# Shaping a nanobody interface against an EthD family reductase

The target is an EthD family reductase from Alteromonadales, and the sequence shown may be one domain of the protein. Its site combines helix and strand surfaces with a short stretch of loop, mixing hydrophobic side chains with a few polar and charged ones.

Target sequence: MLRVAVMYPNTIDADFDFDYFQYDHLPLVKKAYQAHGLVNLEFDIAVSTTGDNKAPYLAIAYLSFKDMAAFMAAMKAEGKMVNADVKNYTSIKPTIQISKSATC

Starting nanobody (VHH): QVQLQESGGGLVQAGGSLRLSCAASGSTDSILFLGWYRQAPGKEREFVAGIDMLFYTYYADSVKGRFTISRDNDTVYLQMNSLKPEDTAVYYCAASANISSRDVDGMQYWGQGTQVTVSS

Predicted structure:
Amino acid sequence: MLRVAVMYPNTIDADFDFDYFQYDHLPLVKKAYQAHGLVNLEFDIAVSTTGDNKAPYLAIAYLSFKDMAAFMAAMKAEGKMVNADVKNYTSIKPTIQISKSATC
Amino acid sequence: QVQLQESGGGLVQAGGSLRLSCAASGSTDSILFLGWYRQAPGKEREFVAGIDMLFYTYYADSVKGRFTISRDNDTVYLQMNSLKPEDTAVYYCAASANISSRDVDGMQYWGQGTQVTVSS
Repeated sequence: MLRVAVMYPNTIDADFDFDYFQYDHLPLVKKAYQAHGLVNLEFDIAVSTTGDNKAPYLAIAYLSFKDMAAFMAAMKAEGKMVNADVKNYTSIKPTIQISKSATC
Repeated sequence: QVQLQESGGGLVQAGGSLRLSCAASGSTDSILFLGWYRQAPGKEREFVAGIDMLFYTYYADSVKGRFTISRDNDTVYLQMNSLKPEDTAVYYCAASANISSRDVDGMQYWGQGTQVTVSS
């Protein structure tokens, strides 16, 4: 399983509309990619971290695809439209990690 | 094996505009980042603008607000507005199978380059 983590850094001047992200953006993402091999869509909203620091990320979206080919096909089909909606909830440029997910 | 072909370079007066194109072909399924780099005579090649496979865009400070990168399928475009003589350089299209570095050293595939000359 391929997992794409889209992580929004918690910076001092970060603007992030959590309601739009959860109730408008992520439903749009699910609808756009479900026909193109999206297996799962989950997200995290930051609560805390260890120590005296702030959580490093405000929010994280997790997109799961069967493999890299499915992910690339989804991006080719709908990635531009999905990205065009990001400005409606944040100006943050995310950190993106592409991983193989596994269970132990 | 990825091949990159630039086009759209030329001579333009200061304040003018040009649009560069880069067509990617071959094994493009693994390309996570496409970018434009430039090299002026006697200078090191430097990052100009890039776009990742999630369509996030990145710009050097010197071109922000003047240049716009976009992508349509396997073709990447650089719209260059409000051109200045210091934008004169050979512009190279480049690609990488990772998104960890936008620096010259992080690019795996390079085009042949297209000359952009901005006259006073």

All structures and effects on binding described here are computed estimates, untested by experiment. Numbering is sequential along each chain rather than following an antibody scheme, and residues belong to the binder unless marked as the target's.

The starting design, our first running best, makes most of its contacts through CDR2. M53 lies against target F71 and M72, while L54 touches target I96 and forms a backbone hydrogen bond to target N83. F55 rests on target G79, K80 and N83, and Y56 on target V86, P94 and I96. Target K93 meets both Y58 and, through a hydrogen bond, the T57 backbone. L32 in CDR1 touches target I98, and I99 in CDR3 touches target I96.

## The aromatic residues of CDR2

Carrying F55→W + Y56→S + Y58→W, the binder is predicted to be greatly impaired in binding relative to the running best. W55 keeps the old contacts and adds target M75, and W58 still meets target K93. S56, however, gives up target V86, P94 and I96 and only grazes target N83. Uncovering that hydrophobic patch is a likely cost.

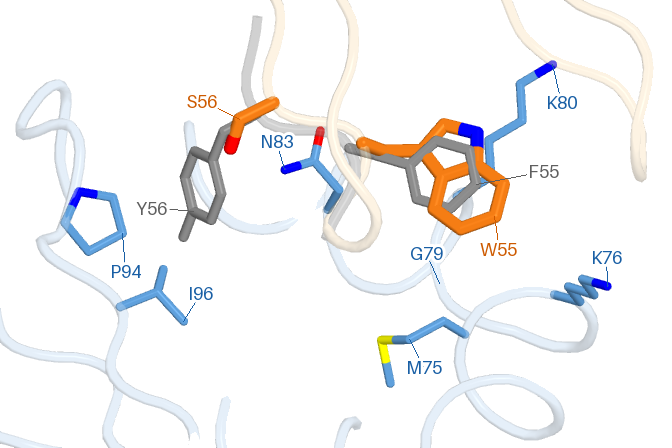
F55→W + Y56→S near target M75, N83, P94 and I96, with old side chains in gray, new ones in orange and target residues in blue. Dashes in these pictures mark polar contacts in a single prediction; only those that persist from model to model count as bonds in the text.

In the F55→L + Y56→I + Y58→E variant, the binder's predicted hold on the target is far weaker. The model cannot place the binder reliably, so the new contacts are unknown. Leucine and isoleucine are hydrophobic, but they may not replace the broad faces of the rings.

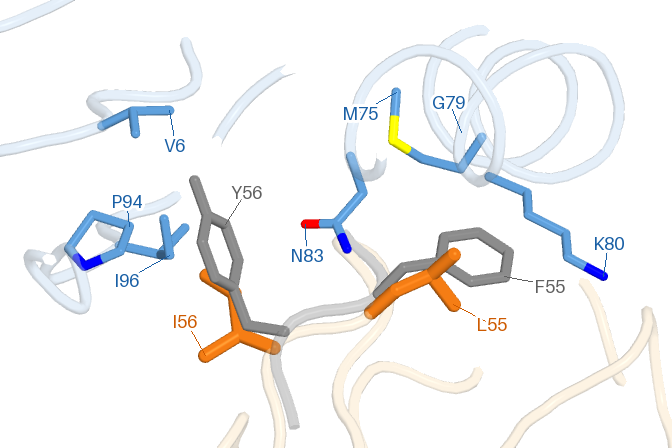
Y56→I + F55→L beside target G79, K80, N83, P94 and I96.

F55→V + Y56→N, applied to this binder, is expected to yield a much looser complex. Again no dependable binding geometry emerges. Both side chains shrink, and asparagine seems a poor partner for the nonpolar target V86, P94 and I96.

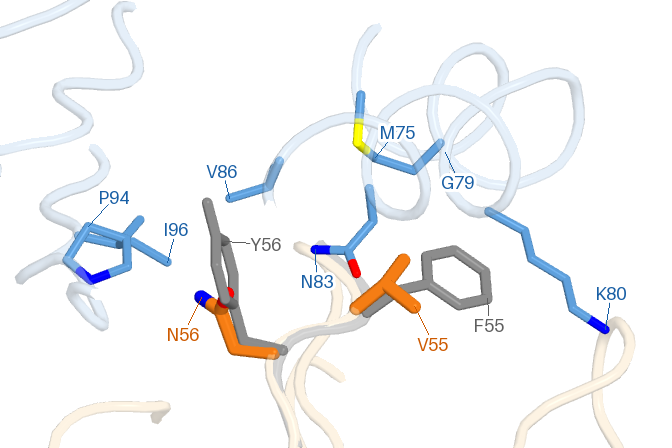
Y56→N + F55→V laid onto the earlier design's pose, near target K80, N83, V86 and P94.

## CDR1 and CDR2 along the target helices

With L32→F + Y58→M, predicted binding falls far below that of the running best. F32 only brushes target I98, and M58 only brushes target K93, where their predecessors sat snugly. A new salt bridge between D74 and target K76 apparently does not compensate.

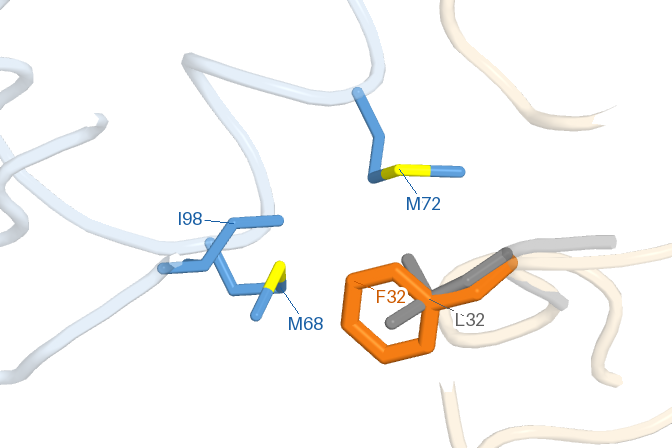
L32→F beside target M68, M72 and I98.

In the I31→V + F55→R variant, the modeled hold is much weaker. Position 31 skims target M72 before and after, and L32 gains contact with that methionine. R55 keeps target K80 and N83 but loses target G79. Glycine leaves a shallow surface that a flat ring can cover, and arginine may also be repelled by the adjacent lysine.

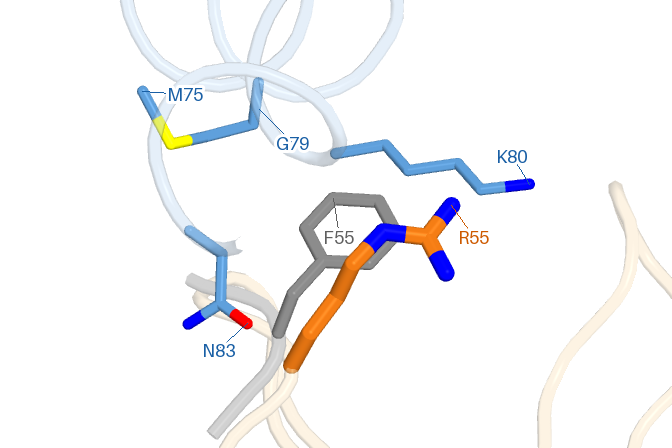
F55→R beside target M75, G79, K80 and N83.

L54→M + Y58→K yields a binder predicted to be about equivalent to the running best. Flexible M54 keeps target I96 and the backbone hydrogen bond to target N83, and it also reaches target V6, F71 and M75. K58 loses steady contact with target K93, which has the same charge. A gain and a loss may cancel here, and neither substitution is carried forward.

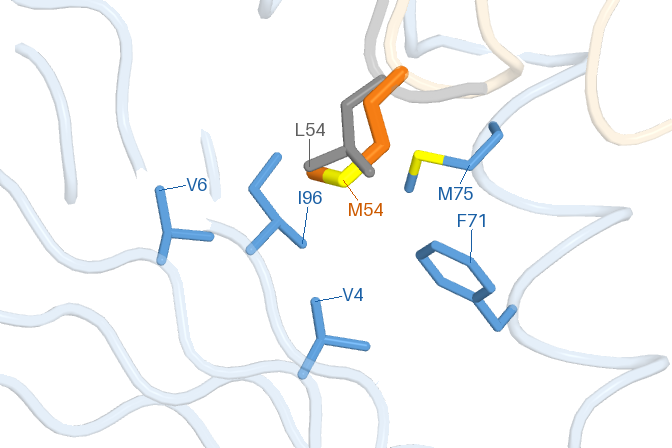
L54→M among target V4, V6, F71, M75 and I96.

Carrying D29→Y + Y56→S, the binder is severely impaired in computed binding. D29 has only a glancing contact with target M72, whereas Y56 covers a hydrophobic patch. Losing that ring is the likelier cause, although the variant's placement is too uncertain to show it.

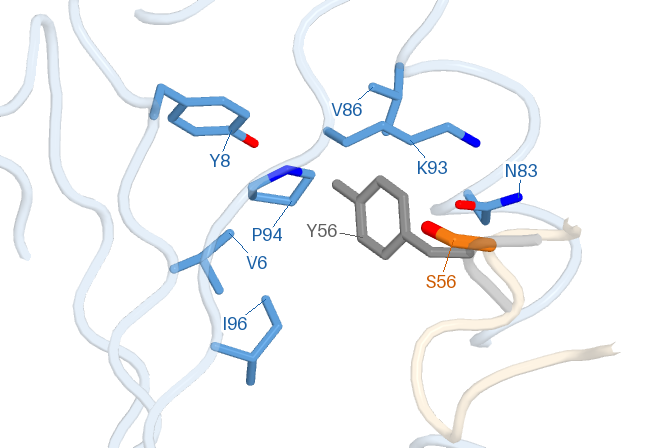
Y56→S near target N83, V86, P94 and I96.

## The center of the interface

In the M53→W + F55→S variant, the expected hold on the target is far weaker. The complex has no trustworthy arrangement to inspect. Tryptophan could crowd target F71 and M72, while serine would leave much of the surface under F55 bare.

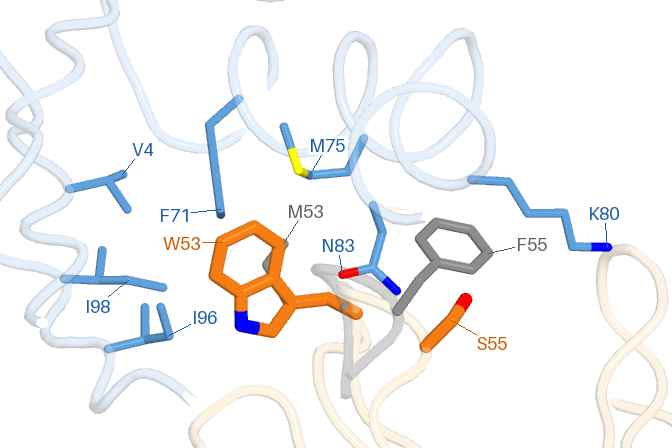
M53→W + F55→S near target F71, M75, K80 and N83.

D52→T + F55→P + I99→L yields a far looser binder in the prediction, with no reliable placement. Proline removes the aromatic ring and constrains the backbone right beside the hydrogen bond from L54 to target N83. The other substitutions, both near target I96, may contribute too.

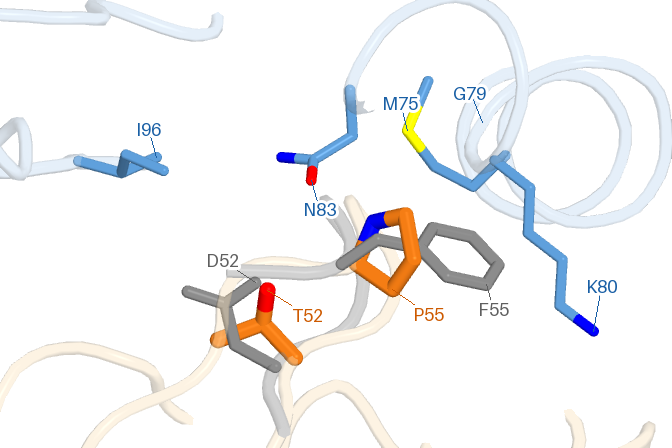
F55→P + D52→T near target G79, K80, N83 and I96.

Carrying L54→M + Y56→F, the binder is improved in predicted binding and becomes the running best. M54 again adds target V6, F71 and M75 to the contacts that leucine makes. F56 still covers target V86, P94 and I96, suggesting that this patch needs the ring but not the hydroxyl. T57 gains a hydrogen bond to target K93, while Y58 loses contact with that lysine. Neither substitution is tested alone, and both are carried forward.

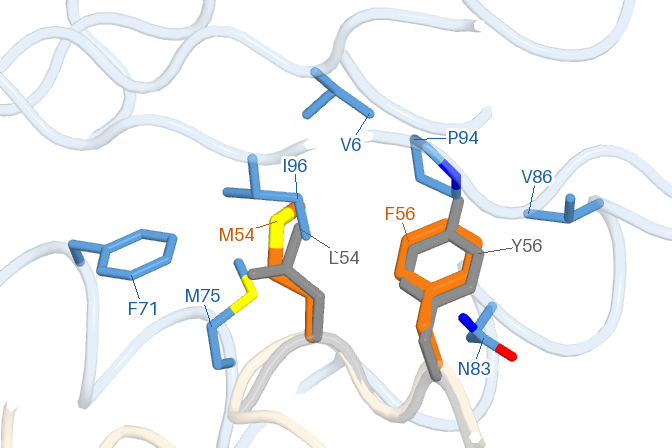
L54→M + Y56→F among target V6, F71, M75, V86, P94 and I96.

In the F55→Y + F56→L variant, the modeled hold is weaker than that of the new running best. Y55 preserves the phenylalanine's contacts, but L56 no longer reaches target V86. M54 also loses target V6, and T57 loses its added hydrogen bond. These losses seem to outweigh the contacts gained by L32 with target M72 and by Y58 with target K93.

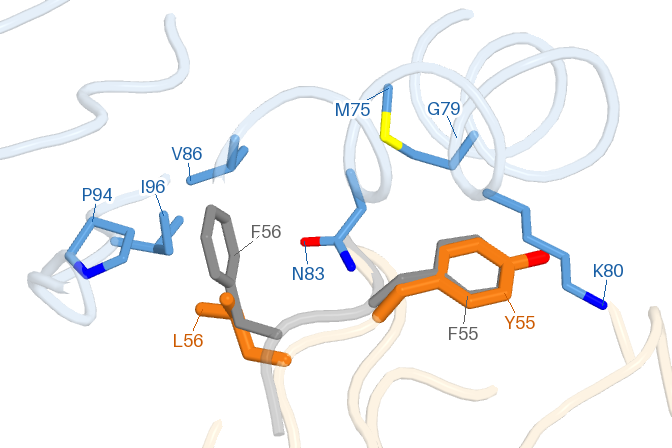
F55→Y + F56→L beside target G79, K80, N83, V86 and P94.

M53→Y + F55→V + F56→S is predicted to yield a much looser binder. In the running best, M53 lies against target F71, M72 and I98, but the variant's contacts cannot be read with confidence. Removing the rings at both 55 and 56 plausibly strips away much of the packing.

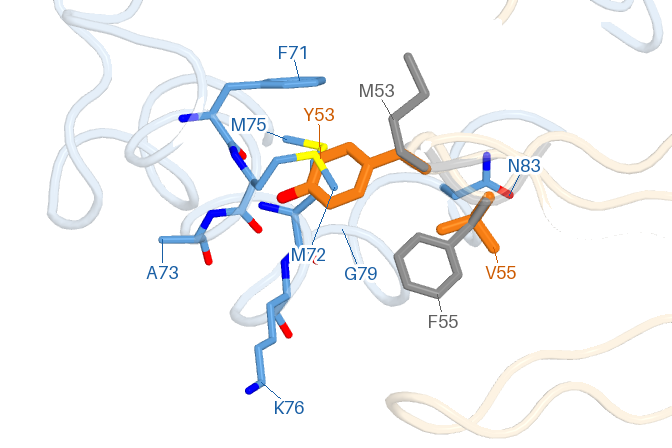
M53→Y + F55→V laid onto the earlier design's pose, near target F71, M72, M75 and G79.

## CDR3 and the rim of the site

With D52→N + M53→I + S100→Q, predicted binding improves, and this variant becomes the running best. N52, like the aspartate, only grazes target I96. I53 keeps target F71 and trades target M72 and I98 for target M75. Where S100 has no steady contact, the longer Q100 lies against target T95 and I96 and hydrogen-bonds to the latter's backbone.

Elsewhere, M54 gains target V4, Y58 returns to target K93, and I99 settles against target I96. A glutamine amide reaching a strand backbone is an attractive explanation, but the three effects cannot be separated.

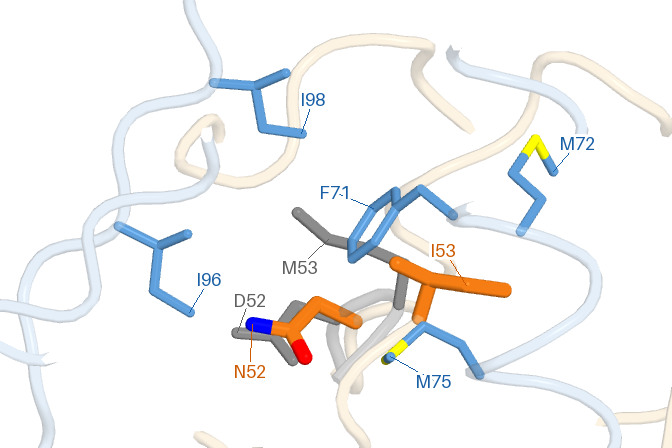
M53→I + D52→N near target F71, M72, M75, I96 and I98.

In the S101→D + Q108→N variant, the predicted hold is essentially unchanged. Neither position has a lasting contact with the target before or after, which probably explains why. The running best stays as it is.

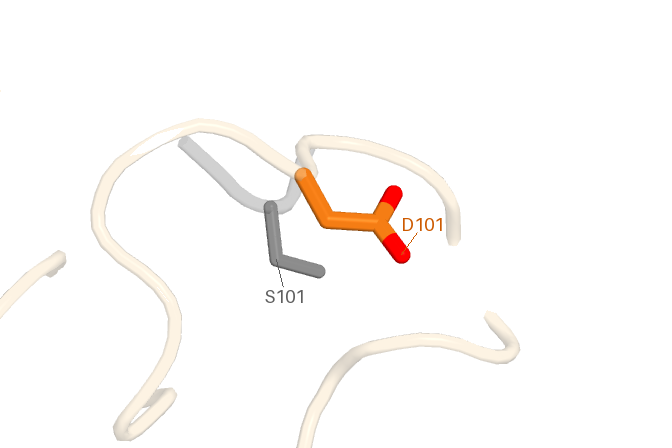
S101→D, with no target residue close enough to be drawn.

S30→G + S101→D + D103→R yields a binder computed to be roughly equivalent to the running best. Position 30 still just brushes target M72, and positions 101 and 103 remain unengaged. Y58 gains a hydrogen bond to the backbone of target P94 without evident benefit, and the substitutions are not kept.

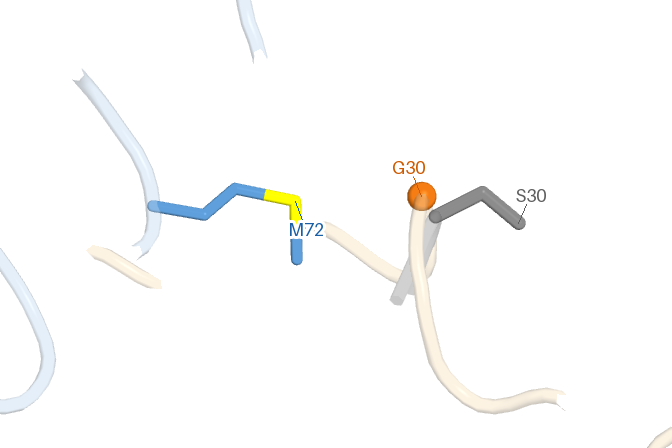
S30→G near target M72.

Carrying S96→G + G106→A, the binder is about unchanged in expected binding, so the running best stands. Neither position steadily engages the target in either form. Y58 loses its contact with target K93 at no apparent cost.

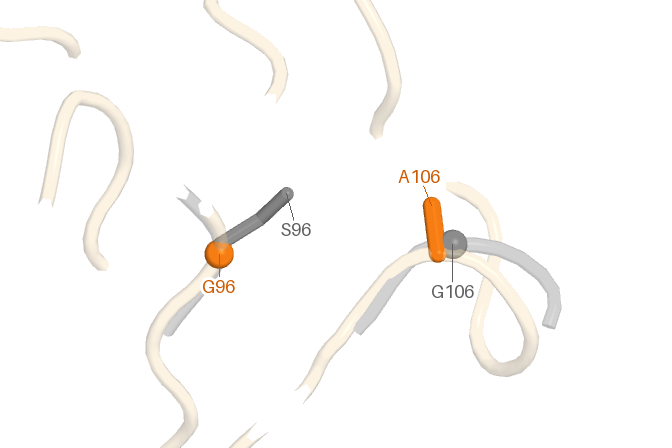
S96→G + G106→A, with no target residue near enough to appear.

## The interface as a whole

The best design overall carries D52→N + M53→I + L54→M + Y56→F + S100→Q. It is predicted to bind far better than the starting nanobody, and its interface is modeled with confidence.

Final sequence: QVQLQESGGGLVQAGGSLRLSCAASGSTDSILFLGWYRQAPGKEREFVAGINIMFFTYYADSVKGRFTISRDNDTVYLQMNSLKPEDTAVYYCAASANIQSRDVDGMQYWGQGTQVTVSS

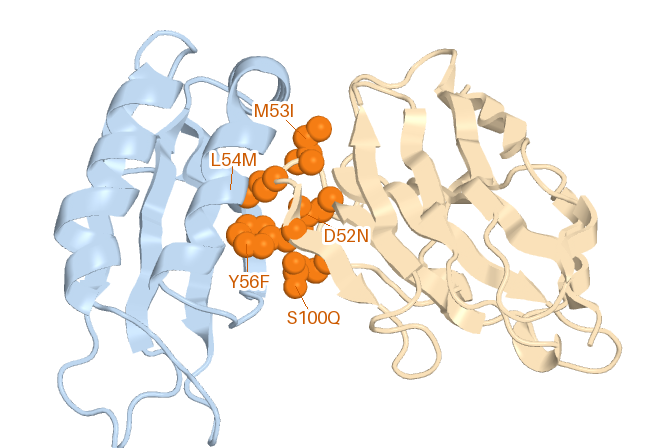
The whole final complex, with the target in pale blue, the binder in pale orange and the side chains that differ from the start as orange spheres.

The predictions favor a hydrophobic CDR2 at the heart of the interface. Isoleucine at 53 meets target F71 and M75, while a long, flexible methionine at 54 spans those helix residues and target V4, V6 and I96 in the strands. Phenylalanine is favored at 55, over target G79, K80 and N83, and an aromatic ring at 56, over target V86, P94 and I96. L32 and I99 extend the nonpolar contact. Hydrogen bonds complete it, linking the M54 backbone to target N83, T57 to target K93, and Q100 to the backbone of target I96.

The predictions argue against replacing F55 or putting a nonaromatic side chain at 56. Every variant that does so fares worse, although each also carries other substitutions. The contact between Y58 and target K93 appears more negotiable, and the substitutions tried at binder positions 30, 96, 101, 103, 106 and 108 make little predicted difference.